# Design review: a nanobody against an Actinomycetes helix-turn-helix protein

The starting design was a 123-residue nanobody (VHH), modelled with all three CDR loops against a helix-turn-helix domain-containing protein from Actinomycetes. The target sequence may represent just one domain. Nothing was measured experimentally: structures and binding effects alike are computational predictions.

Target: MAEQQRGRRAIEVGPTGETVAANIKRLRDRRGMTTRQLSGVLERAGRAIPASGITRMEKAERVVTADELTALAAALQVNPSALLLPLKDGPAELIEITGVGQVGAERAWDWMDGEMPIAEIKPGDPTGAILQFQVDARPAGRRLQLGVSDG

Starting binder: QVQLQESGGGLVQAGGSLRLTCALSERAARMKTTGWFRQPPGKEREFVASLIRTGGITHYTDSVKGRFTISRDNAENTLYLQMNSLKTEDTAVYYCAAARRLTFNIASEFDYWGQGTQVTVSS

This is the structural model for those sequences.
Amino acid sequence: MAEQQRGRRAIEVGPTGETVAANIKRLRDRRGMTTRQLSGVLERAGRAIPASGITRMEKAERVVTADELTALAAALQVNPSALLLPLKDGPAELIEITGVGQVGAERAWDWMDGEMPIAEIKPGDPTGAILQFQVDARPAGRRLQLGVSDG
Amino acid sequence: QVQLQESGGGLVQAGGSLRLTCALSERAARMKTTGWFRQPPGKEREFVASLIRTGGITHYTDSVKGRFTISRDNAENTLYLQMNSLKTEDTAVYYCAAARRLTFNIASEFDYWGQGTQVTVSS
């Protein structure tokens, strides 16, 4: 299979991968941690990443796997969304997301939180579109509800 | 601080129009949902319209669809309710409200409220 040729060397890091790289660096710096110290936290948590691997992640020269993403978020004491999106939330600010393109920063954060679809909502029934999105995106206890007087 | 201040109420003839204004403090303007509720004389407070800040998504109670328009001026942090084709049953105290959470029409999910402005529609 050709999957390994598309791996760590052949895969172009997309905009989300670059965001993750920048956020790992930003958060590690904010915590006052060296890459060696972060590597130690990850090792004690059961998901070791060598300090040189963390350096390559921060330079967007190495893929961050899904398992590594959650381990890094826990080690840096944030949620996975804080690695996946830049800290932009202004009404005029735009975020580039792999597989999506450019979207408004507020929409991106609402999407990442499972509240709204990322795609443009059709004008006919925007309330219904949001409710349907949440059926798939959130467990039942976290879903938005529509009040009994629908209207 | 979170503050909401309604204005623009008054006496209007049936079939007329009125625009309500809600001045939003900076913190209220950043909340996910803003909206309008009303309390008719002798009745419980009821939902009128809401606007989700992201994408400008609106939701209306059925009795006002096509007649009322909720909108917002982000530069002035002002929420509006344009009320056209007014009916005597639209007579109520109108309240502006804001919710920290995304919601459509559930009053208990709105955290902050204005003082209200009276709208009276005469026949």
């Amino acid at each position: 299979m050709a999957e390994q040729q598309r791996g760590r060397r052949a895969i172009e890091v997309g905009p989300t991968g670059e965001t993750v790289a920048a956020n790992i660096k930003r958060l590690r710096d904010r915590r006052g941690m060296t890459t060696r110290q972060l590597s130690g936290v990850l090792e004690r948590a059961g998901r070791a990443i060598p300090a040189s691997g963390i350096t390559r992640m921060e330079k967007a020269e190495r893929v961050v796997t899904a398992d590594e993403l959650t381990a890094l978020a826990a080690a840096l004491q944030v949620n996975p969304s804080a690695l996946l999106l830049p800290l932009k939330d202004g009404p005029a600010e735009l975020i580039e997301i792999t597989g999506v393109g450019q979207v408004g920063a507020e929409r991106a954060w609402d999407w990442m939180d499972g509240e709204m679809p990322i795609a443009e909502i059709k004008p006919g029934d925007p309330t219904g579109a949001i409710l349907q999105f949440q059926v798939d995106a959130r467990p039942a206890g976290r879903r938005l509800q529509l009040g009994v007087s629908d209207g | 601080q979170v503050q909401l201040q309604e204005s623009g109420g008054g006496l209007v003839q049936a079939g007329g129009s009125l625009r309500l204004t809600c001045a939003l403090s900076e913190r209220a303007a950043r909340m996910k949902t803003t909206g309008w509720f009303r309390q008719p004389p002798g009745k419980e407070r009821e939902f009128v319209a809401s606007l989700i800040r992201t994408g400008g998504i609106t939701h209306y109670t059925d009795s006002v669809k096509g007649r009322f328009t909720i909108s917002r001026d982000n530069a002035e942090n002002t929420l509006y309710l344009q009320m056209n084709s007014l009916k005597t049953e639209d007579t109520a105290v109108y309240y502006c409200a804001a919710a920290r959470r995304l919601t459509f029409n559930i009053a208990s999910e709105f955290d902050y409220w204005g003082q209200g402005t009276q709208v009276t529609v005469s026949s």

Numbering is sequential along each chain and follows no antibody scheme. In CDR1, binder Arg30 formed a salt bridge with target Asp89, and binder Lys32 paired with target Asp110 and Glu115. In CDR2, Arg53 paired with target Glu106, while Thr54, Ile57 and His59 met the target's helices and neighbouring loops. In CDR3, Leu102 lay against target Glu115, Met116 and Leu144, and Phe104 against target Thr127, Ile130, Leu131, Leu144 and Leu146. Binder Asn105 and Ile106 reached target Gly147.

All mutations were in the binder. Each variant was built on the incumbent, the best design so far, and its mutations were carried forward only if it replaced that design.

## 1. Positions 32, 53 and 59

For p.Lys32Leu/p.Arg53Gln/p.His59Ser, the predicted binding outlook was strongly negative. No reliable pose emerged. Binder Lys32 and Arg53 had paired with target carboxylates, and His59 had hydrogen-bonded to target Thr127. Removing positive charge opposite an acidic surface was a plausible cause.

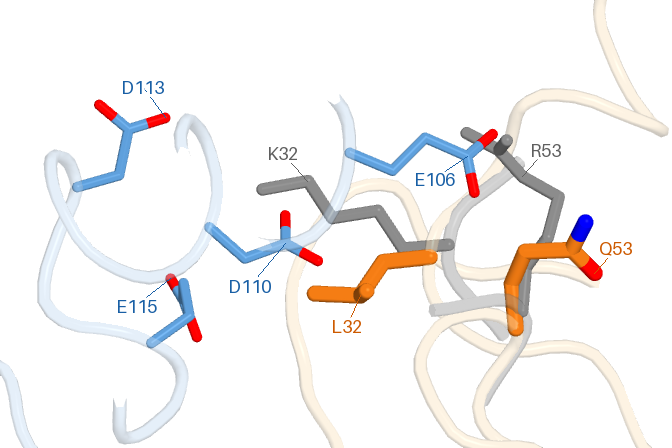
Binder p.Lys32Leu/p.Arg53Gln near target Glu106, Asp110 and Glu115, with old side chains gray, new ones orange and target residues blue. In every panel, a dashed line is a polar contact in that particular model; the text goes by what most predictions agree on, which may be fewer bonds.

## 2. Positions 54, 104 and 106

The combination p.Thr54Ile/p.Phe104Leu/p.Ile106Pro was predicted to weaken binding greatly. Isoleucine could not repeat binder Thr54's hydrogen bond to target Asp110, leucine offered less surface than phenylalanine, and proline may have constrained CDR3 beside target Gln145. Without a trustworthy pose, these possibilities could not be separated.

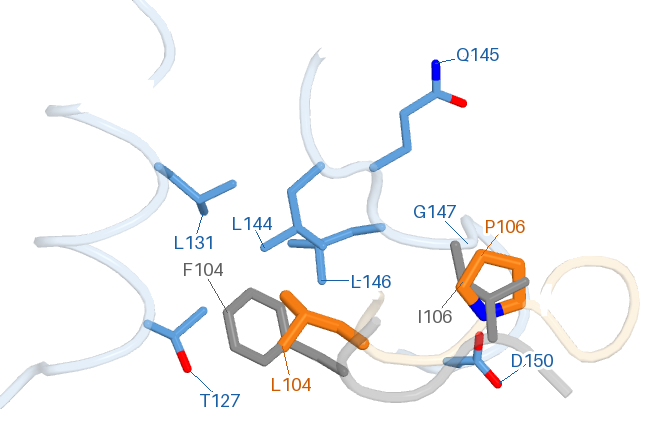
Binder p.Phe104Leu/p.Ile106Pro near target Leu131, Gln145 and Leu146.

## 3. Positions 54 and 104

With p.Thr54Tyr/p.Phe104Leu present, the binder's hold was expected to loosen. The complex could not be placed with confidence. Tyrosine may have been awkward where threonine had nestled against target Glu106, Arg107 and Met116, but the accompanying leucine left the cause open.

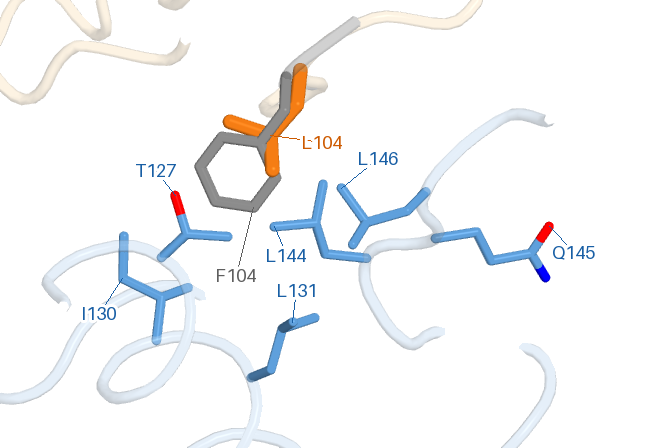
Binder p.Phe104Leu near target Thr127, Ile130 and Leu131.

## 4. Positions 102 and 105

The pair p.Leu102Ile/p.Asn105Gly was a predicted setback, and its pose was uncertain. Isoleucine changed the branching of the side chain facing target Met116 and Leu144. Glycine removed the amide that had bonded to the backbone of target Gly147, and may have made CDR3 more flexible.

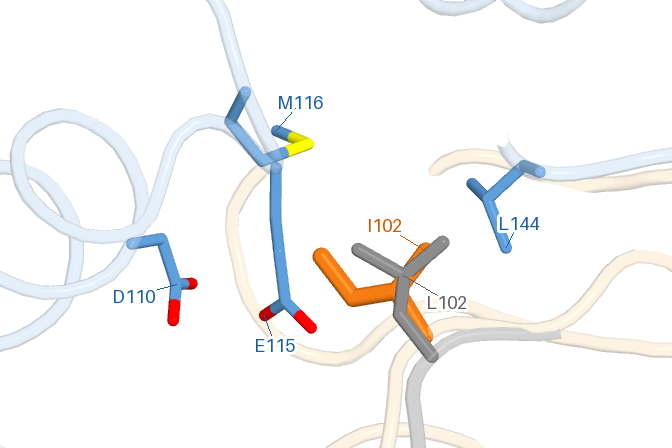
Binder p.Leu102Ile near target Glu115, Met116 and Leu144.

## 5. Positions 32, 103 and 105

The computed binding verdict on p.Lys32Arg/p.Thr103Trp/p.Asn105Val was much worse, with no dependable pose. Arginine preserved the charge facing target Asp110 and Glu115. However, tryptophan added considerable bulk where threonine had only grazed target Leu144, and valine could not supply the side-chain bond to target Gly147. The starting design remained the incumbent.

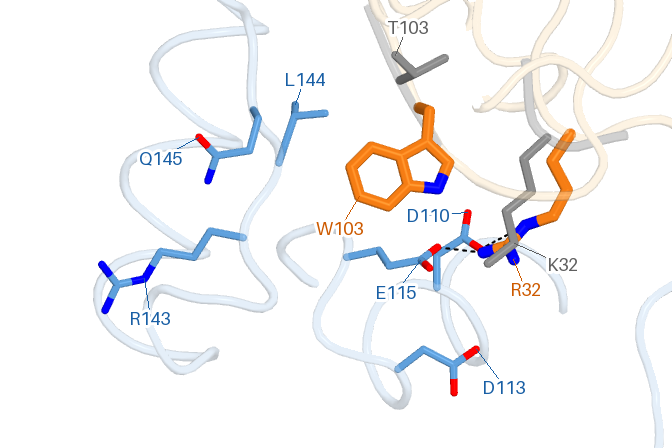
Binder p.Lys32Arg/p.Thr103Trp near target Asp110, Glu115 and Leu144.

## 6. Positions 57, 101 and 102

All told, the p.Ile57Val/p.Arg101His/p.Leu102Val variant was predicted to bind more strongly. Binder Arg101 had made no lasting contact, whereas histidine packed against target Glu115 and hydrogen-bonded to it. Binder Val102 kept leucine's packing partners and added a bond from its own backbone to the same glutamate. Binder Val57 lost target Ile121 but retained Pro126 and Ile130.

Elsewhere, binder Arg30 gained a salt bridge with target Glu106, and binder Lys32 gained one with target Asp113. The smaller side chains may together have let the loops settle against the acidic surface. This variant became the incumbent.

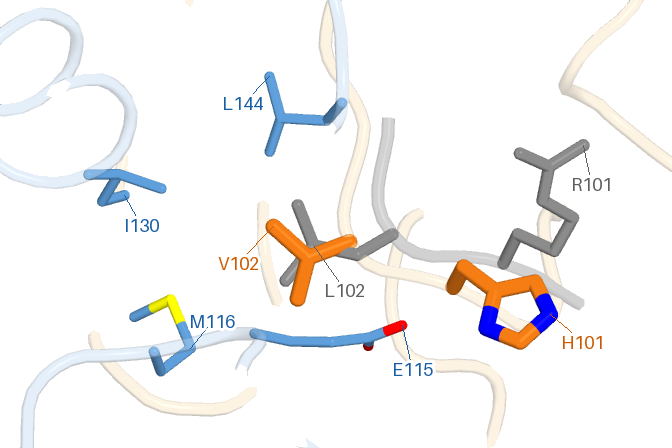
Binder p.Arg101His/p.Leu102Val near target Glu115, Met116 and Leu144.

## 7. Positions 58 and 102

For p.Thr58Asn/p.Val102Asn, the predicted outlook was negative. Binder position 58 stayed marginal, near target Thr127. Binder Asn102 hydrogen-bonded to target Asp110 and Glu115, but gave up valine's backbone bond and its packing on target Glu115 and Met116. Binder Lys32 also lost target Asp113. The new polar contacts apparently did not repay those losses.

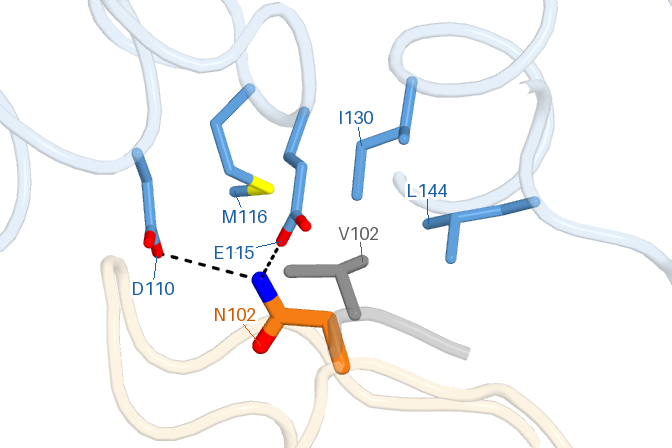
Binder p.Val102Asn near target Asp110, Glu115 and Met116.

## 8. Positions 59, 101 and 104

The set p.His59Asp/p.His101Lys/p.Phe104Asn was predicted to weaken binding sharply, and yielded no credible pose. It replaced the histidines bonded to target Thr127 and Glu115 and put a small polar group opposite target Leu131, Leu144 and Leu146. Asparagine probably suited that greasy patch poorly, although it was not tested alone.

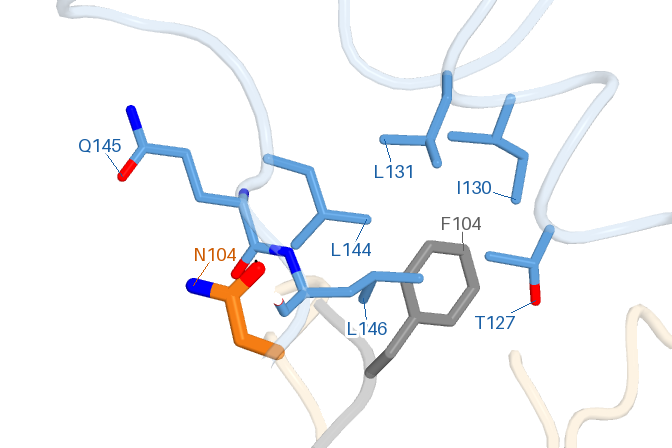
Binder p.Phe104Asn near target Leu131, Leu144 and Leu146.

## 9. Positions 31, 55 and 106

With p.Met31Leu/p.Gly55Gln/p.Ile106Ala present, the binder's hold was expected to tighten. Binder Gly55 had only brushed target Arg107. Glutamine packed against target Arg107, Met116 and Ile121 and bonded to the backbone of target Pro117, Ala119 and Ile121, a task well suited to a long side chain ending in an amide.

Binder Ala106 largely gave up isoleucine's packing, while binder Glu109 came to rest on target Gln145. Position 31 had no persistent contact before or after. Some packing by binder Thr54, His59 and Val102 was lost. Gln55 offered the most visible explanation for the gain, but was not isolated. All three mutations entered the incumbent.

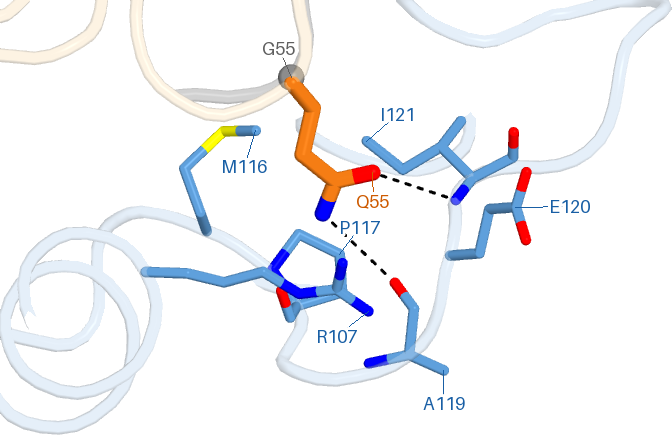
Binder p.Gly55Gln near target Arg107, Pro117, Ala119 and Ile121.

## 10. Positions 55, 106 and 109

The combination p.Gln55Gly/p.Ala106Lys/p.Glu109Ser was a predicted setback. Restoring glycine erased glutamine's packing and backbone bonds. Serine lost binder Glu109's packing on target Leu144 and Gln145 and its bond to the latter's backbone. Binder Lys106 reached target Gln145 and Gly147, but seemingly could not compensate for shortening both other side chains.

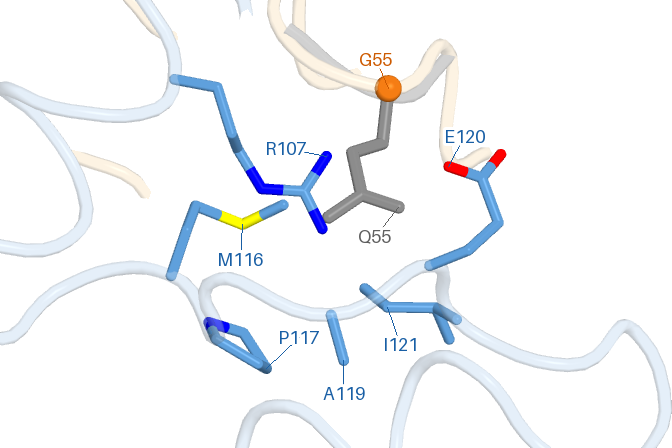
Binder p.Gln55Gly near target Arg107, Met116 and Ile121.

## 11. Positions 104 and 106

The computed verdict on p.Phe104Pro/p.Ala106Ile was far worse binding, with the pose unresolved. Isoleucine at 106 had been accommodated in earlier incumbents, so suspicion fell on proline, which restricts the backbone and could hardly span the target leucines as phenylalanine had.

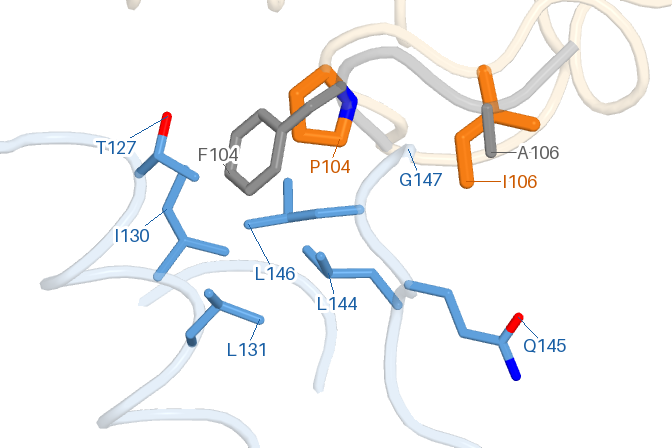
Binder p.Phe104Pro/p.Ala106Ile near target Leu131, Leu146 and Gly147.

## 12. Positions 30, 104 and 106

Overall, p.Arg30Glu/p.Phe104Trp/p.Ala106Met was predicted to bind much more weakly. No convincing pose was found. Glutamate reversed the charge that had paired with target Asp89 and Glu106, inviting repulsion. Tryptophan and methionine may also have crowded the region around target Leu146.

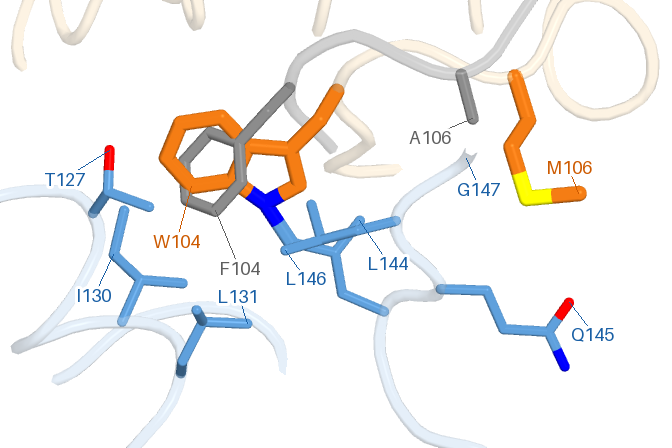
Binder p.Phe104Trp/p.Ala106Met near target Leu131, Gln145 and Leu146.

## 13. Positions 57, 102 and 105

For p.Val57Ile/p.Val102Trp/p.Asn105Thr, the predicted outlook was very poor, and the binder's placement was uncertain. Ile57 merely restored the starting residue. Likelier causes were tryptophan's bulk where valine had met target Glu115 and Met116, or threonine's shorter reach toward target Gly147.

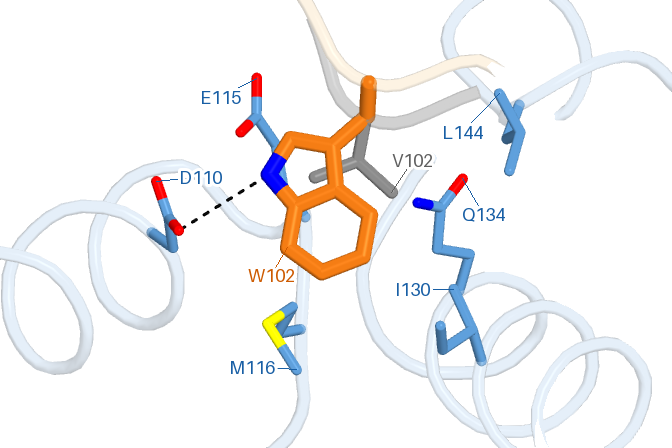
Binder p.Val102Trp near target Glu115, Met116 and Leu144.

## 14. Positions 54 and 104

The pair p.Thr54Val/p.Phe104Leu was predicted to improve binding. Valine, similar in shape to threonine, lost the hydrogen bond to target Asp110 but packed on target Arg107 as well as Glu106. Binder Gln55 took up a bond to target Asp110, releasing the backbone of target Ala119 and Ile121. Binder Leu104 kept phenylalanine's partners except target Ile130.

These exchanges did not clearly explain the gain. They did show that Leu104 could be accommodated, suggesting that variants 2 and 3 had suffered from its companion mutations or the earlier background. This variant became the incumbent.

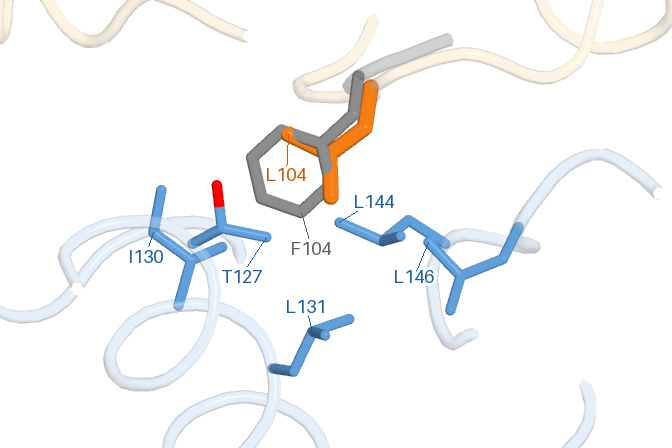
Binder p.Phe104Leu near target Thr127, Leu131, Leu144 and Leu146.

## 15. Positions 30, 105 and 109

With p.Arg30Gly/p.Asn105Ile/p.Glu109Lys present, the binder's hold was expected to loosen considerably. The pose shifted, and binder Gly30 and Lys109 made no stable contacts. Binder Ile105 packed on target Leu146 and Gly147 in place of asparagine's hydrogen bond, and binder Gln55 lost target Asp110. Removing polar anchors from both CDR1 and CDR3 probably allowed the movement.

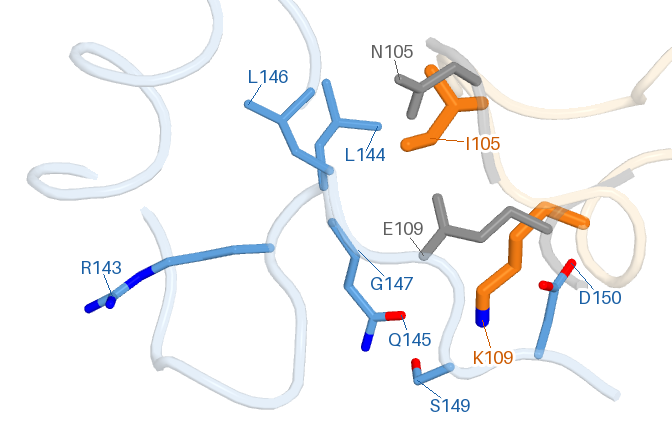
Binder p.Asn105Ile/p.Glu109Lys near target Gln145, Leu146 and Gly147.

## 16. Positions 54, 102 and 109

The set p.Val54Arg/p.Val102Asn/p.Glu109Gln was a predicted step back. Binder Arg54 bonded to the backbone of target Pro117 and Ala119, but brought its positive charge close to target Arg107, a probable penalty. Binder Asn102 again bonded to target Asp110 and Glu115, and binder Lys32 again lost target Asp113, hinting that asparagine disturbed this network. Binder Gln109 preserved glutamate's contacts, so those did not appear to need a charge.

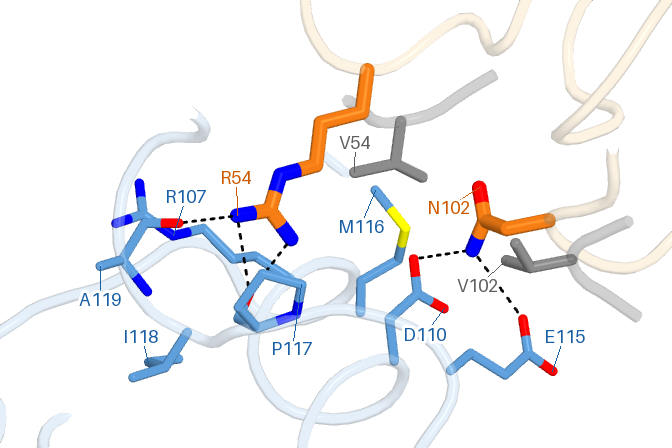
Binder p.Val54Arg/p.Val102Asn near target Arg107, Asp110 and Glu115.

## 17. Positions 30, 104 and 106

The computed verdict on p.Arg30Glu/p.Leu104Val/p.Ala106Leu was much weaker binding. Binder Glu30 lost arginine's links to target Asp89 and Glu106, and the shorter Val104 no longer reached target Thr127 or Leu131. Binder Leu106 added packing along target Gln145 to Gly147, apparently too little to offset this. Packing by binder Val57, His101 and Glu109 also diminished, and the incumbent stood.

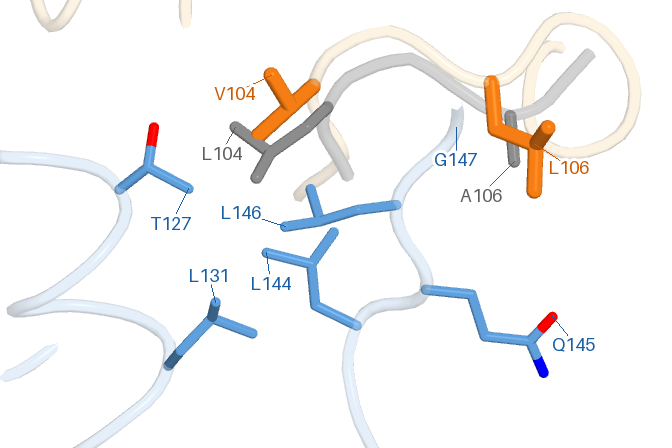
Binder p.Leu104Val/p.Ala106Leu near target Thr127, Leu131 and Leu146.

## The final design and what the target favors

Variant 14 was the best overall, predicted to bind far better than the start, although confidence in its modelled interface was only moderate. It carried p.Met31Leu/p.Thr54Val/p.Gly55Gln/p.Ile57Val/p.Arg101His/p.Leu102Val/p.Phe104Leu/p.Ile106Ala.

Final binder: QVQLQESGGGLVQAGGSLRLTCALSERAARLKTTGWFRQPPGKEREFVASLIRVQGVTHYTDSVKGRFTISRDNAENTLYLQMNSLKTEDTAVYYCAAARHVTLNAASEFDYWGQGTQVTVSS

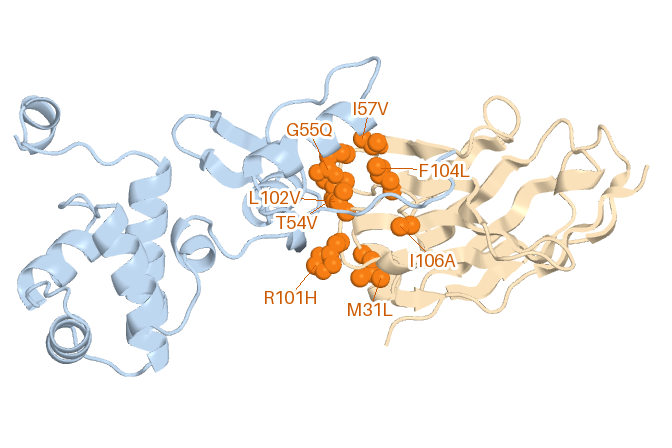
The whole final complex, with the target pale blue, the binder pale orange and side chains that differ from the start as orange spheres.

Because mutations always came in groups, individual preferences remained inferences. The predictions favored positive binder residues, Arg30, Lys32 and Arg53, opposite target Asp89, Glu106, Asp110, Asp113 and Glu115. They also favored well-placed hydrogen bonds: from binder Gln55 to target Asp110, His101 to target Glu115, and Asn105 and Glu109 to the target backbone at Gly147 and Gln145, respectively.

For packing, the predictions favored compact valines at binder positions 54, 57 and 102, and leucine or phenylalanine at 104 to cover target Leu131, Leu144 and Leu146. Alanine sufficed at 106. They argued against removing the binder's positive anchors or Asn105, placing arginine beside target Arg107, using asparagine or tryptophan at 102, and making position 104 polar, shorter than leucine or larger than phenylalanine.